# Replacements in a minibinder against a TraR/DksA zinc finger protein

The target is a TraR/DksA C4-type zinc finger protein from Acidimicrobiia.

Target sequence: MAPLTDTERSGLRDQLLDERVRMERQLASLERNFAELVESADLQPPDDEHDPDATTAYDRAQITSLATATRAQLVNVDRALAAIEDGLYGACERCGRSIGVARLQALPAATRCVTCAATG

Starting binder: SRRRRRRILVVLVRLDDDDTAEDVKEKIEEAIERLRKRKRVRVLSYNYIWLDDDTLLVIAEVEEDEDD

Co-folded model of the target and the binder:
Amino acid sequence: MAPLTDTERSGLRDQLLDERVRMERQLASLERNFAELVESADLQPPDDEHDPDATTAYDRAQITSLATATRAQLVNVDRALAAIEDGLYGACERCGRSIGVARLQALPAATRCVTCAATG
Amino acid sequence: SRRRRRRILVVLVRLDDDDTAEDVKEKIEEAIERLRKRKRVRVLSYNYIWLDDDTLLVIAEVEEDEDD
């Protein structure tokens, strides 16, 4: 198992920090879009049956699902950052072998090597 | 606003086990181009999230023309 060099580890840490910022910005954007949808849905004339379009309800559900996925990825990024601090980053969770720097550069929060990911 | 509506559009991207960082970047760019082709849309911003080791979700904030 070849360990990450100090330069490689530092670069991957920077990638994960950038990813965290990106996820935080994505959550803020989703929250803003959700608030806009809620505001647009509140007008109903007293005499008319408002037909809140199914598109608006679908959009709210979609935003909620995307926010959930974004929070899950944020957790993965934070776990990877913690692993860097603990000296555990880069080892496959399934087999213990190195994930490899090239794979980590493409997928910084990866937890499995190519072999274990392919058998999964 | 007149005939324009802001929406979120999503593209699921499957990755190969040996995709490099550049391959991933190219696939994200292709996903954005597909969004532009599917509808008369203007992409205002986009982002992506990893769902797992081989699945990427590209999320775009767009403006759509509402001709109908």

All structures and binding effects here are computed predictions, not measurements.

1. The starting binder is the first baseline. On its second strand, Tyr48 lies against target Arg22 and hydrogen-bonds to it through the backbone, while Ile49 meets target Met23, Ala69 and Thr70. The binder's loop residue Asp53 forms a salt bridge with target Arg103. Is the Y48W, I49T, D53W mutant a stronger binder? Prediction: No, far weaker. It has no reliable placement on the target. Lost nonpolar surface and charge may contribute, but the replacements cannot be judged separately.

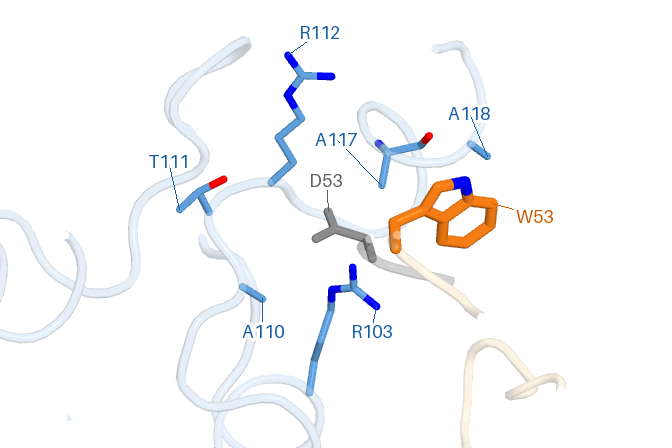
D53W near target Arg103 and Arg112, with the old side chain gray, the new one orange and target residues blue. Each close-up shows one of several predicted models, with close polar atoms joined by dashes; a bond that most other predictions lack is treated as absent in the text.

2. Binder Ala21, in the helix, grazes target Gln105 and Ala106. Binder Asn47, on the second strand, hydrogen-bonds to target Arg22 and Gln26, and Asp53 pairs with target Arg103. Is binding up, down or flat after A21I, N47Q and D53T? Prediction: Sharply down. No dependable complex emerges. The longer glutamine might misplace its amide, and threonine cannot form a salt bridge.

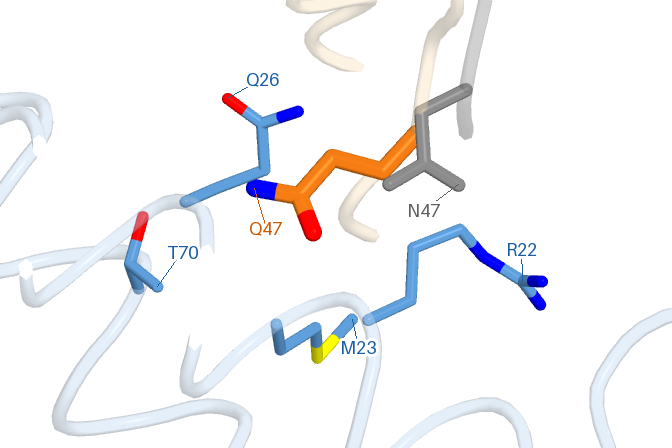
N47Q with target Arg22, Met23, Gln26 and Thr70.

3. Binder Ile8, on the first strand, contacts target Asn33 and Ile63, Tyr48 meets target Arg22, and third-strand Leu57 brushes target Leu66. Would the I8Q, Y48N, L57V mutant be preferred over the baseline? Prediction: No, the baseline binds far better. The mutant's position is uncertain. All three replacements shed nonpolar surface, a possible cause.

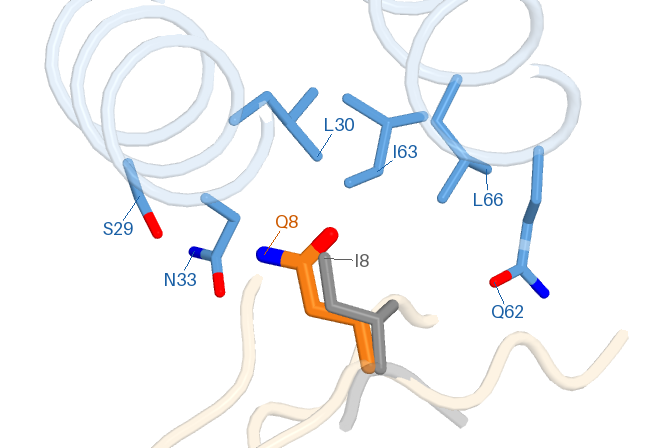
I8Q near target Asn33 and Ile63, with the mutant laid onto the baseline's pose.

4. I8V alone trims a carbon from the binder side chain touching target Asn33 and Ile63. Does this make a stronger binder? Prediction: No, a much weaker one. Valine keeps Asn33 but loses Ile63, suggesting that it falls short with these neighbors around it.

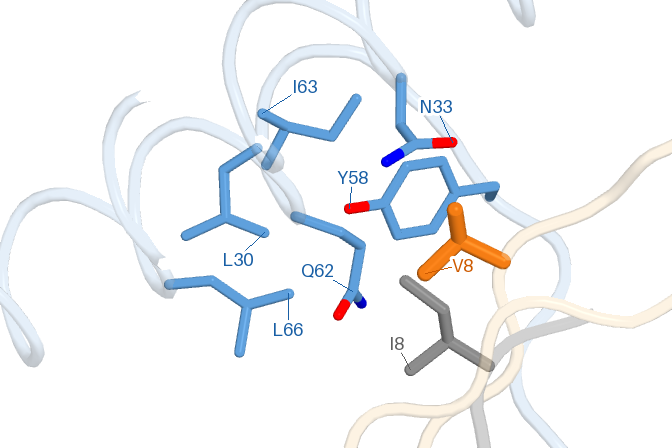
I8V with target Leu30, Asn33, Ile63 and Leu66.

5. Binder Arg6, on the first strand, has no lasting contact, Leu51 on the second skims target Ala69, and Asp53 pairs with target Arg103. Up, down or flat after R6A, L51M and D53F? Prediction: Down. Phe53 trades the salt bridge for contact with target Ala117 and Ala118, Ala6 grazes target Asn33, and Met51 holds no steady contact. Hydrogen bonds from binder Asn47 to target Gln26 and binder Tyr48 to target Arg22 also vanish, possibly adding to the cost.

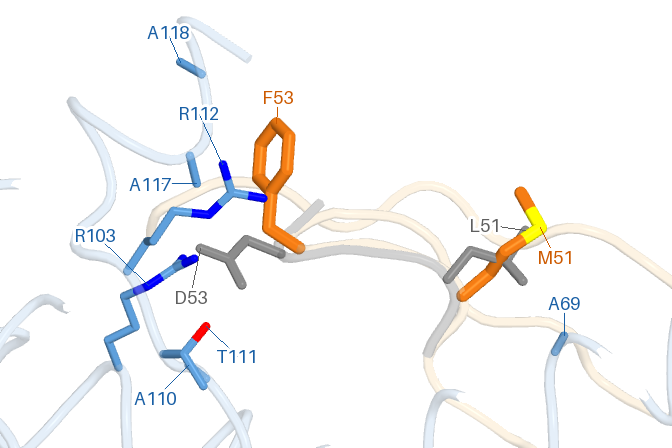
D53F and L51M with target Ala69, Arg103, Ala117 and Ala118.

6. Binder Ala21 lightly touches target Gln105 and Ala106. Would the A21G mutant be preferred over the baseline? Prediction: No, the baseline binds better. Glycine retains only a faint contact with Ala106. The contact change is small, so glycine's tendency to loosen helices may matter more.

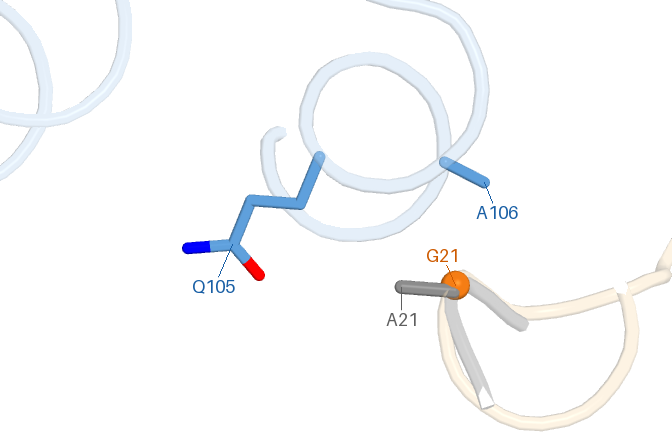
A21G beside target Gln105 and Ala106.

7. D53F alone replaces the binder's partner for target Arg103. Is this mutant a stronger binder? Prediction: No, it is weaker. The ring again reaches target Ala117 and Ala118, while binder Trp50 loses target Gln73. Nonpolar contact apparently does not repay the lost charge pairing.

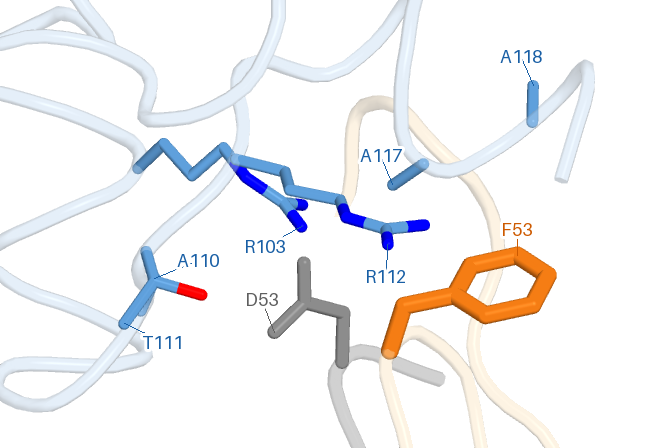
D53F among target Arg103, Arg112, Ala117 and Ala118.

8. Binder loop residue Asp17 skims target Arg103, Val114 and Ala118, while Tyr48 and Asp53 engage target Arg22 and Arg103, respectively. Up, down or flat after D17Y, Y48Q and D53W? Prediction: Far down. The binder finds no convincing position. Losing Asp53 probably contributes, as in mutant 7, though the other replacements may too.

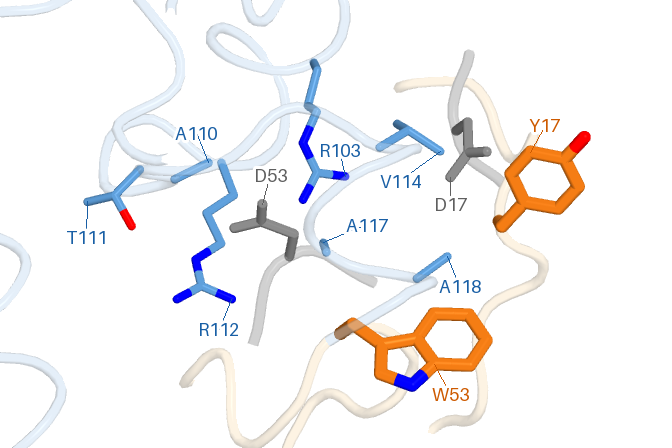
D53W and D17Y with target Arg103, Val114, Ala117 and Ala118.

9. Y48W alone enlarges the binder ring lying against target Arg22. Would this mutant be preferred over the baseline? Prediction: Yes, it binds better and becomes the baseline. Trp48 keeps both the contact and the backbone hydrogen bond. No new partner explains the gain, but the broader ring may cover the arginine better. Mutant 1 therefore probably suffered from its other replacements.

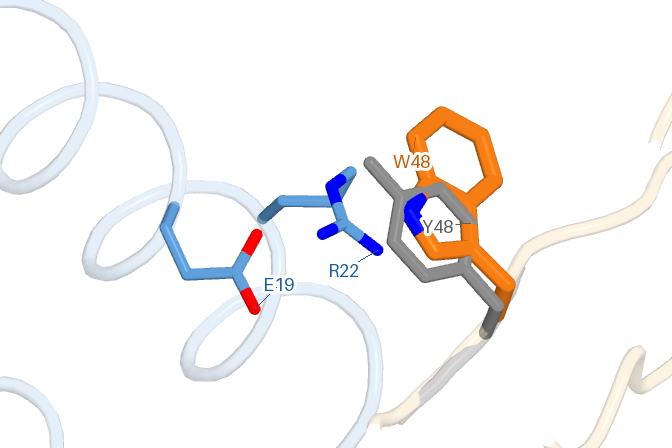
Y48W with target Glu19 and Arg22.

10. Binder Ala21 grazes target Gln105 and Ala106, Asp53 now touches target Leu107 as well as Arg103, and third-strand Glu61 brushes target Ser29 and Asn33. Is the A21H, D53A, E61F mutant a stronger binder? Prediction: No, far weaker. No trustworthy complex forms. The missing salt bridge is again a suspect, alongside possible crowding by the new rings.

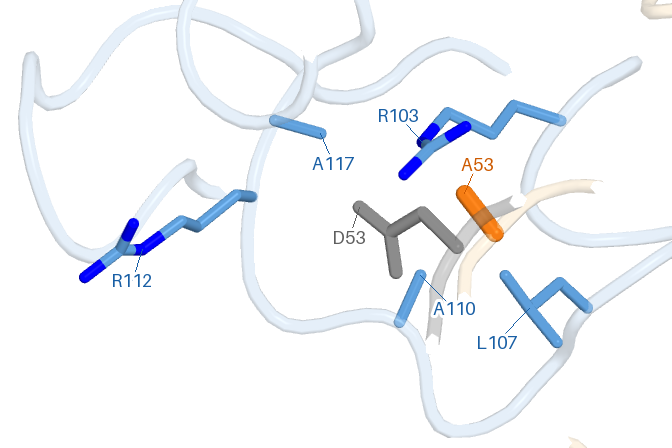
D53A with target Arg103, Leu107 and Arg112.

11. Binder Asp19, in a loop, only skims target Ala106. Up, down or flat after D19E? Prediction: Flat, so the baseline stays. Glu19 keeps the charge and the faint contact, which may explain the indifference. Binder Asp17 loses its contact with target Val114 at no evident cost.

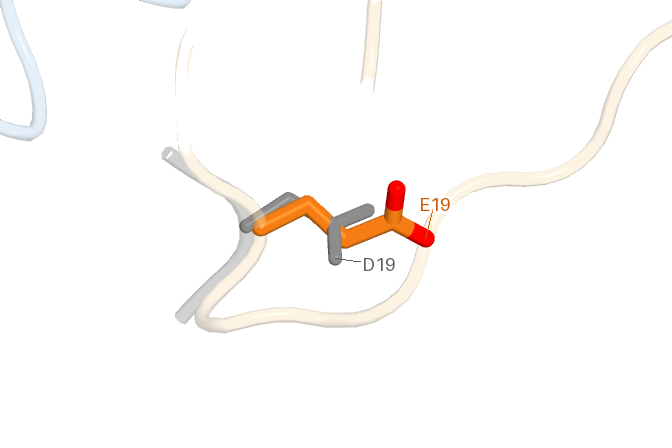
D19E, with no target residue close enough to be drawn.

12. Binder Arg5 and Arg7, on the first strand, form salt bridges with target Asp59, and binder Ile59, on the third, rests against target Leu66. Would the R5Q, R7K, I59H mutant be preferred over the baseline? Prediction: No, the baseline binds far better. Neither Gln5 nor Lys7 holds the target, despite lysine's charge. His59 keeps Leu66 and hydrogen-bonds to target Gln26. However, binder Val10 loses target Leu66, Asn47 its bond to the backbone of target Arg22, and Ile49 target Met23. These losses plausibly outweigh the new bond.

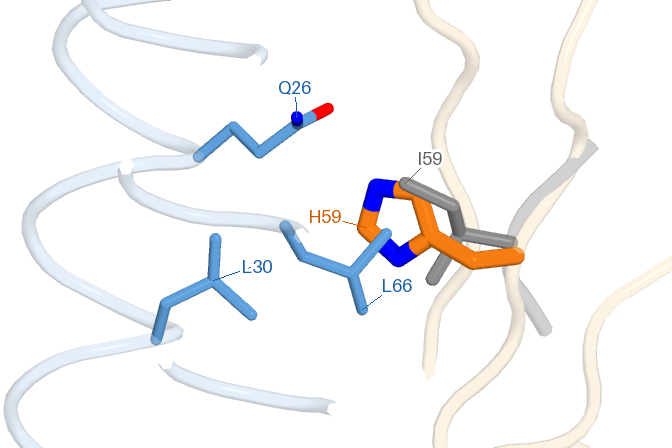
I59H with target Gln26, Leu30 and Leu66.

13. Binder Ile49 contacts target Met23 and Ala69, Ile59 meets target Leu66, and Glu61 brushes target Ser29 and Asn33. Is the I49V, I59L, E61L mutant a stronger binder? Prediction: No, much weaker. Its placement is unresolved. Both isoleucine replacements stay nonpolar, so shape may matter here, although E61L could also be responsible.

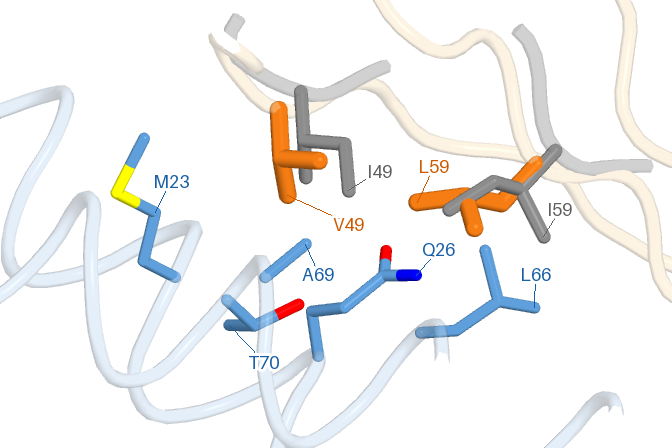
I49V and I59L with target Met23, Leu66 and Ala69.

14. I49K alone changes the binder side chain lying against target Met23 and Ala69. Is binding up, down or flat? Prediction: Steeply down. No credible arrangement is found. This nonpolar patch probably disfavors a buried charge, and the threonine and valine mutants are consistent with it also needing isoleucine's bulk.

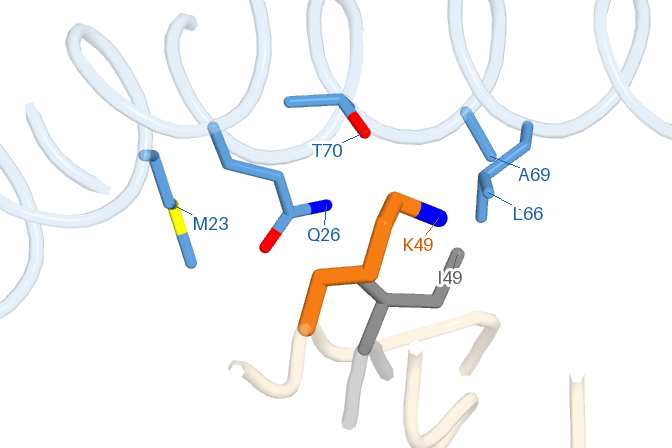
I49K with target Met23, Leu66, Ala69 and Thr70.

15. Binder Asp17 contacts target Val114, helical Val24 has no steady partner, and second-strand Trp50 lies against target Gln73 and Leu107. Would the D17P, V24I, W50Q mutant be preferred over the baseline? Prediction: Yes, it binds better and becomes the baseline. Pro17 meets target Val114 and Ala118, and its backbone hydrogen-bonds to target Arg103. Ile24 reaches target Ala106 and Leu107, while Gln50 only grazes the old partners of Trp50. Binder Leu15 gains target Leu107, Ala21 settles against target Ala106, and Asp53 exchanges target Leu107 for a salt bridge with target Arg112. The loop and helix seem to seat more closely, but no single replacement can be credited.

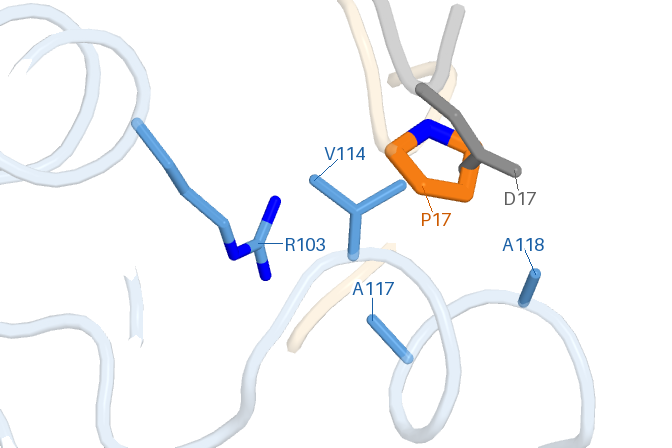
D17P with target Arg103, Val114, Ala117 and Ala118.

16. Binder Glu64, on the third strand, has no lasting target contact. Is the E64V mutant a stronger binder? Prediction: No, it binds about as well, and the baseline stays. Valine also finds no partner, so this position probably contributes little.

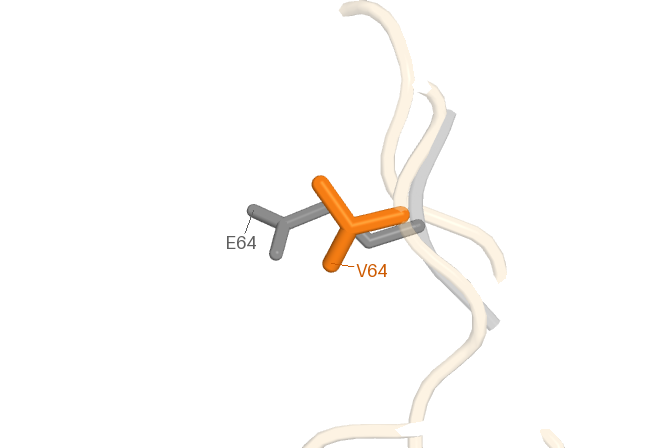
E64V, with no target residue near enough to show.

17. Binder Ile8 contacts target Asn33 and Ile63, its strand neighbor Val10 meets target Leu66, and loop residue Leu15 touches target Leu107. Up, down or flat after I8V, V10P and L15I? Prediction: Up, and all three are kept. Val8 reaches target Leu30, Asn33 and Ile63, Pro10 meets target Gln62 and Leu66, and Ile15 only skims Leu107. Binder Trp48, Ile49 and Leu57 gain target Leu107, Gln73 and Leu66, respectively, while Asn47 lies less closely against target Gln26. I8V was costly in mutant 4, so the accompanying or earlier replacements may reposition the strand to suit valine.

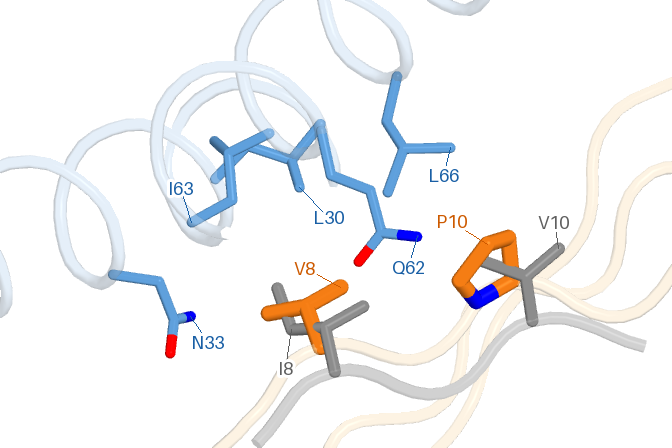
I8V and V10P with target Leu30, Asn33, Gln62, Ile63 and Leu66.

The best design is mutant 17, carrying I8V, V10P, L15I, D17P, V24I, Y48W and W50Q. It is predicted to bind far better than the start, with a confidently modelled interface.

Final binder: SRRRRRRVLPVLVRIDPDDTAEDIKEKIEEAIERLRKRKRVRVLSYNWIQLDDDTLLVIAEVEEDEDD

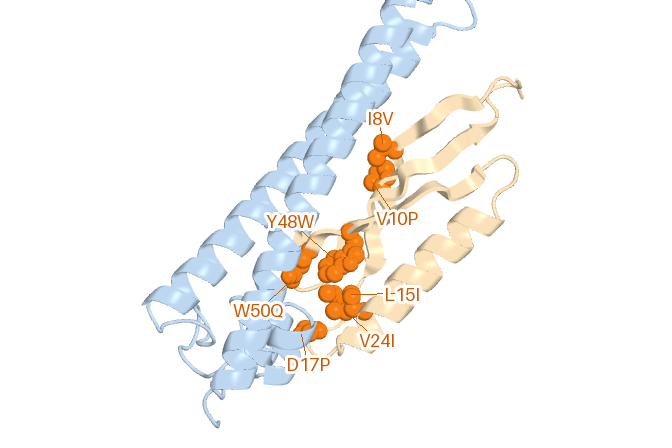
The final complex, with the target pale blue, the binder pale orange and side chains that differ from the start as orange spheres.

For this target, the predictions favor nonpolar contacts supported by matched charges. The clearest evidence is for tryptophan at binder position 48 against target Arg22, isoleucine at 49 against target Met23 and Ala69, aspartate at 53 facing target Arg103 and Arg112, and alanine over glycine at 21.

Support from combined replacements is less direct. It favors keeping binder Arg5 and Arg7 beside target Asp59, Asn47 bonded to target Arg22 and Gln26, and Ile59 near that same glutamine. It also favors compact nonpolar side chains at binder positions 8 and 10 against target Ile63 and Leu66, and at 17 and 24 against target Val114, Ala106 and Leu107.

The predictions argue against lysine at binder position 49, trading Asp53 for an aromatic ring, or shortening Ile8 in the starting design without other changes. Binder positions 19 and 64 appear indifferent to the replacements tried.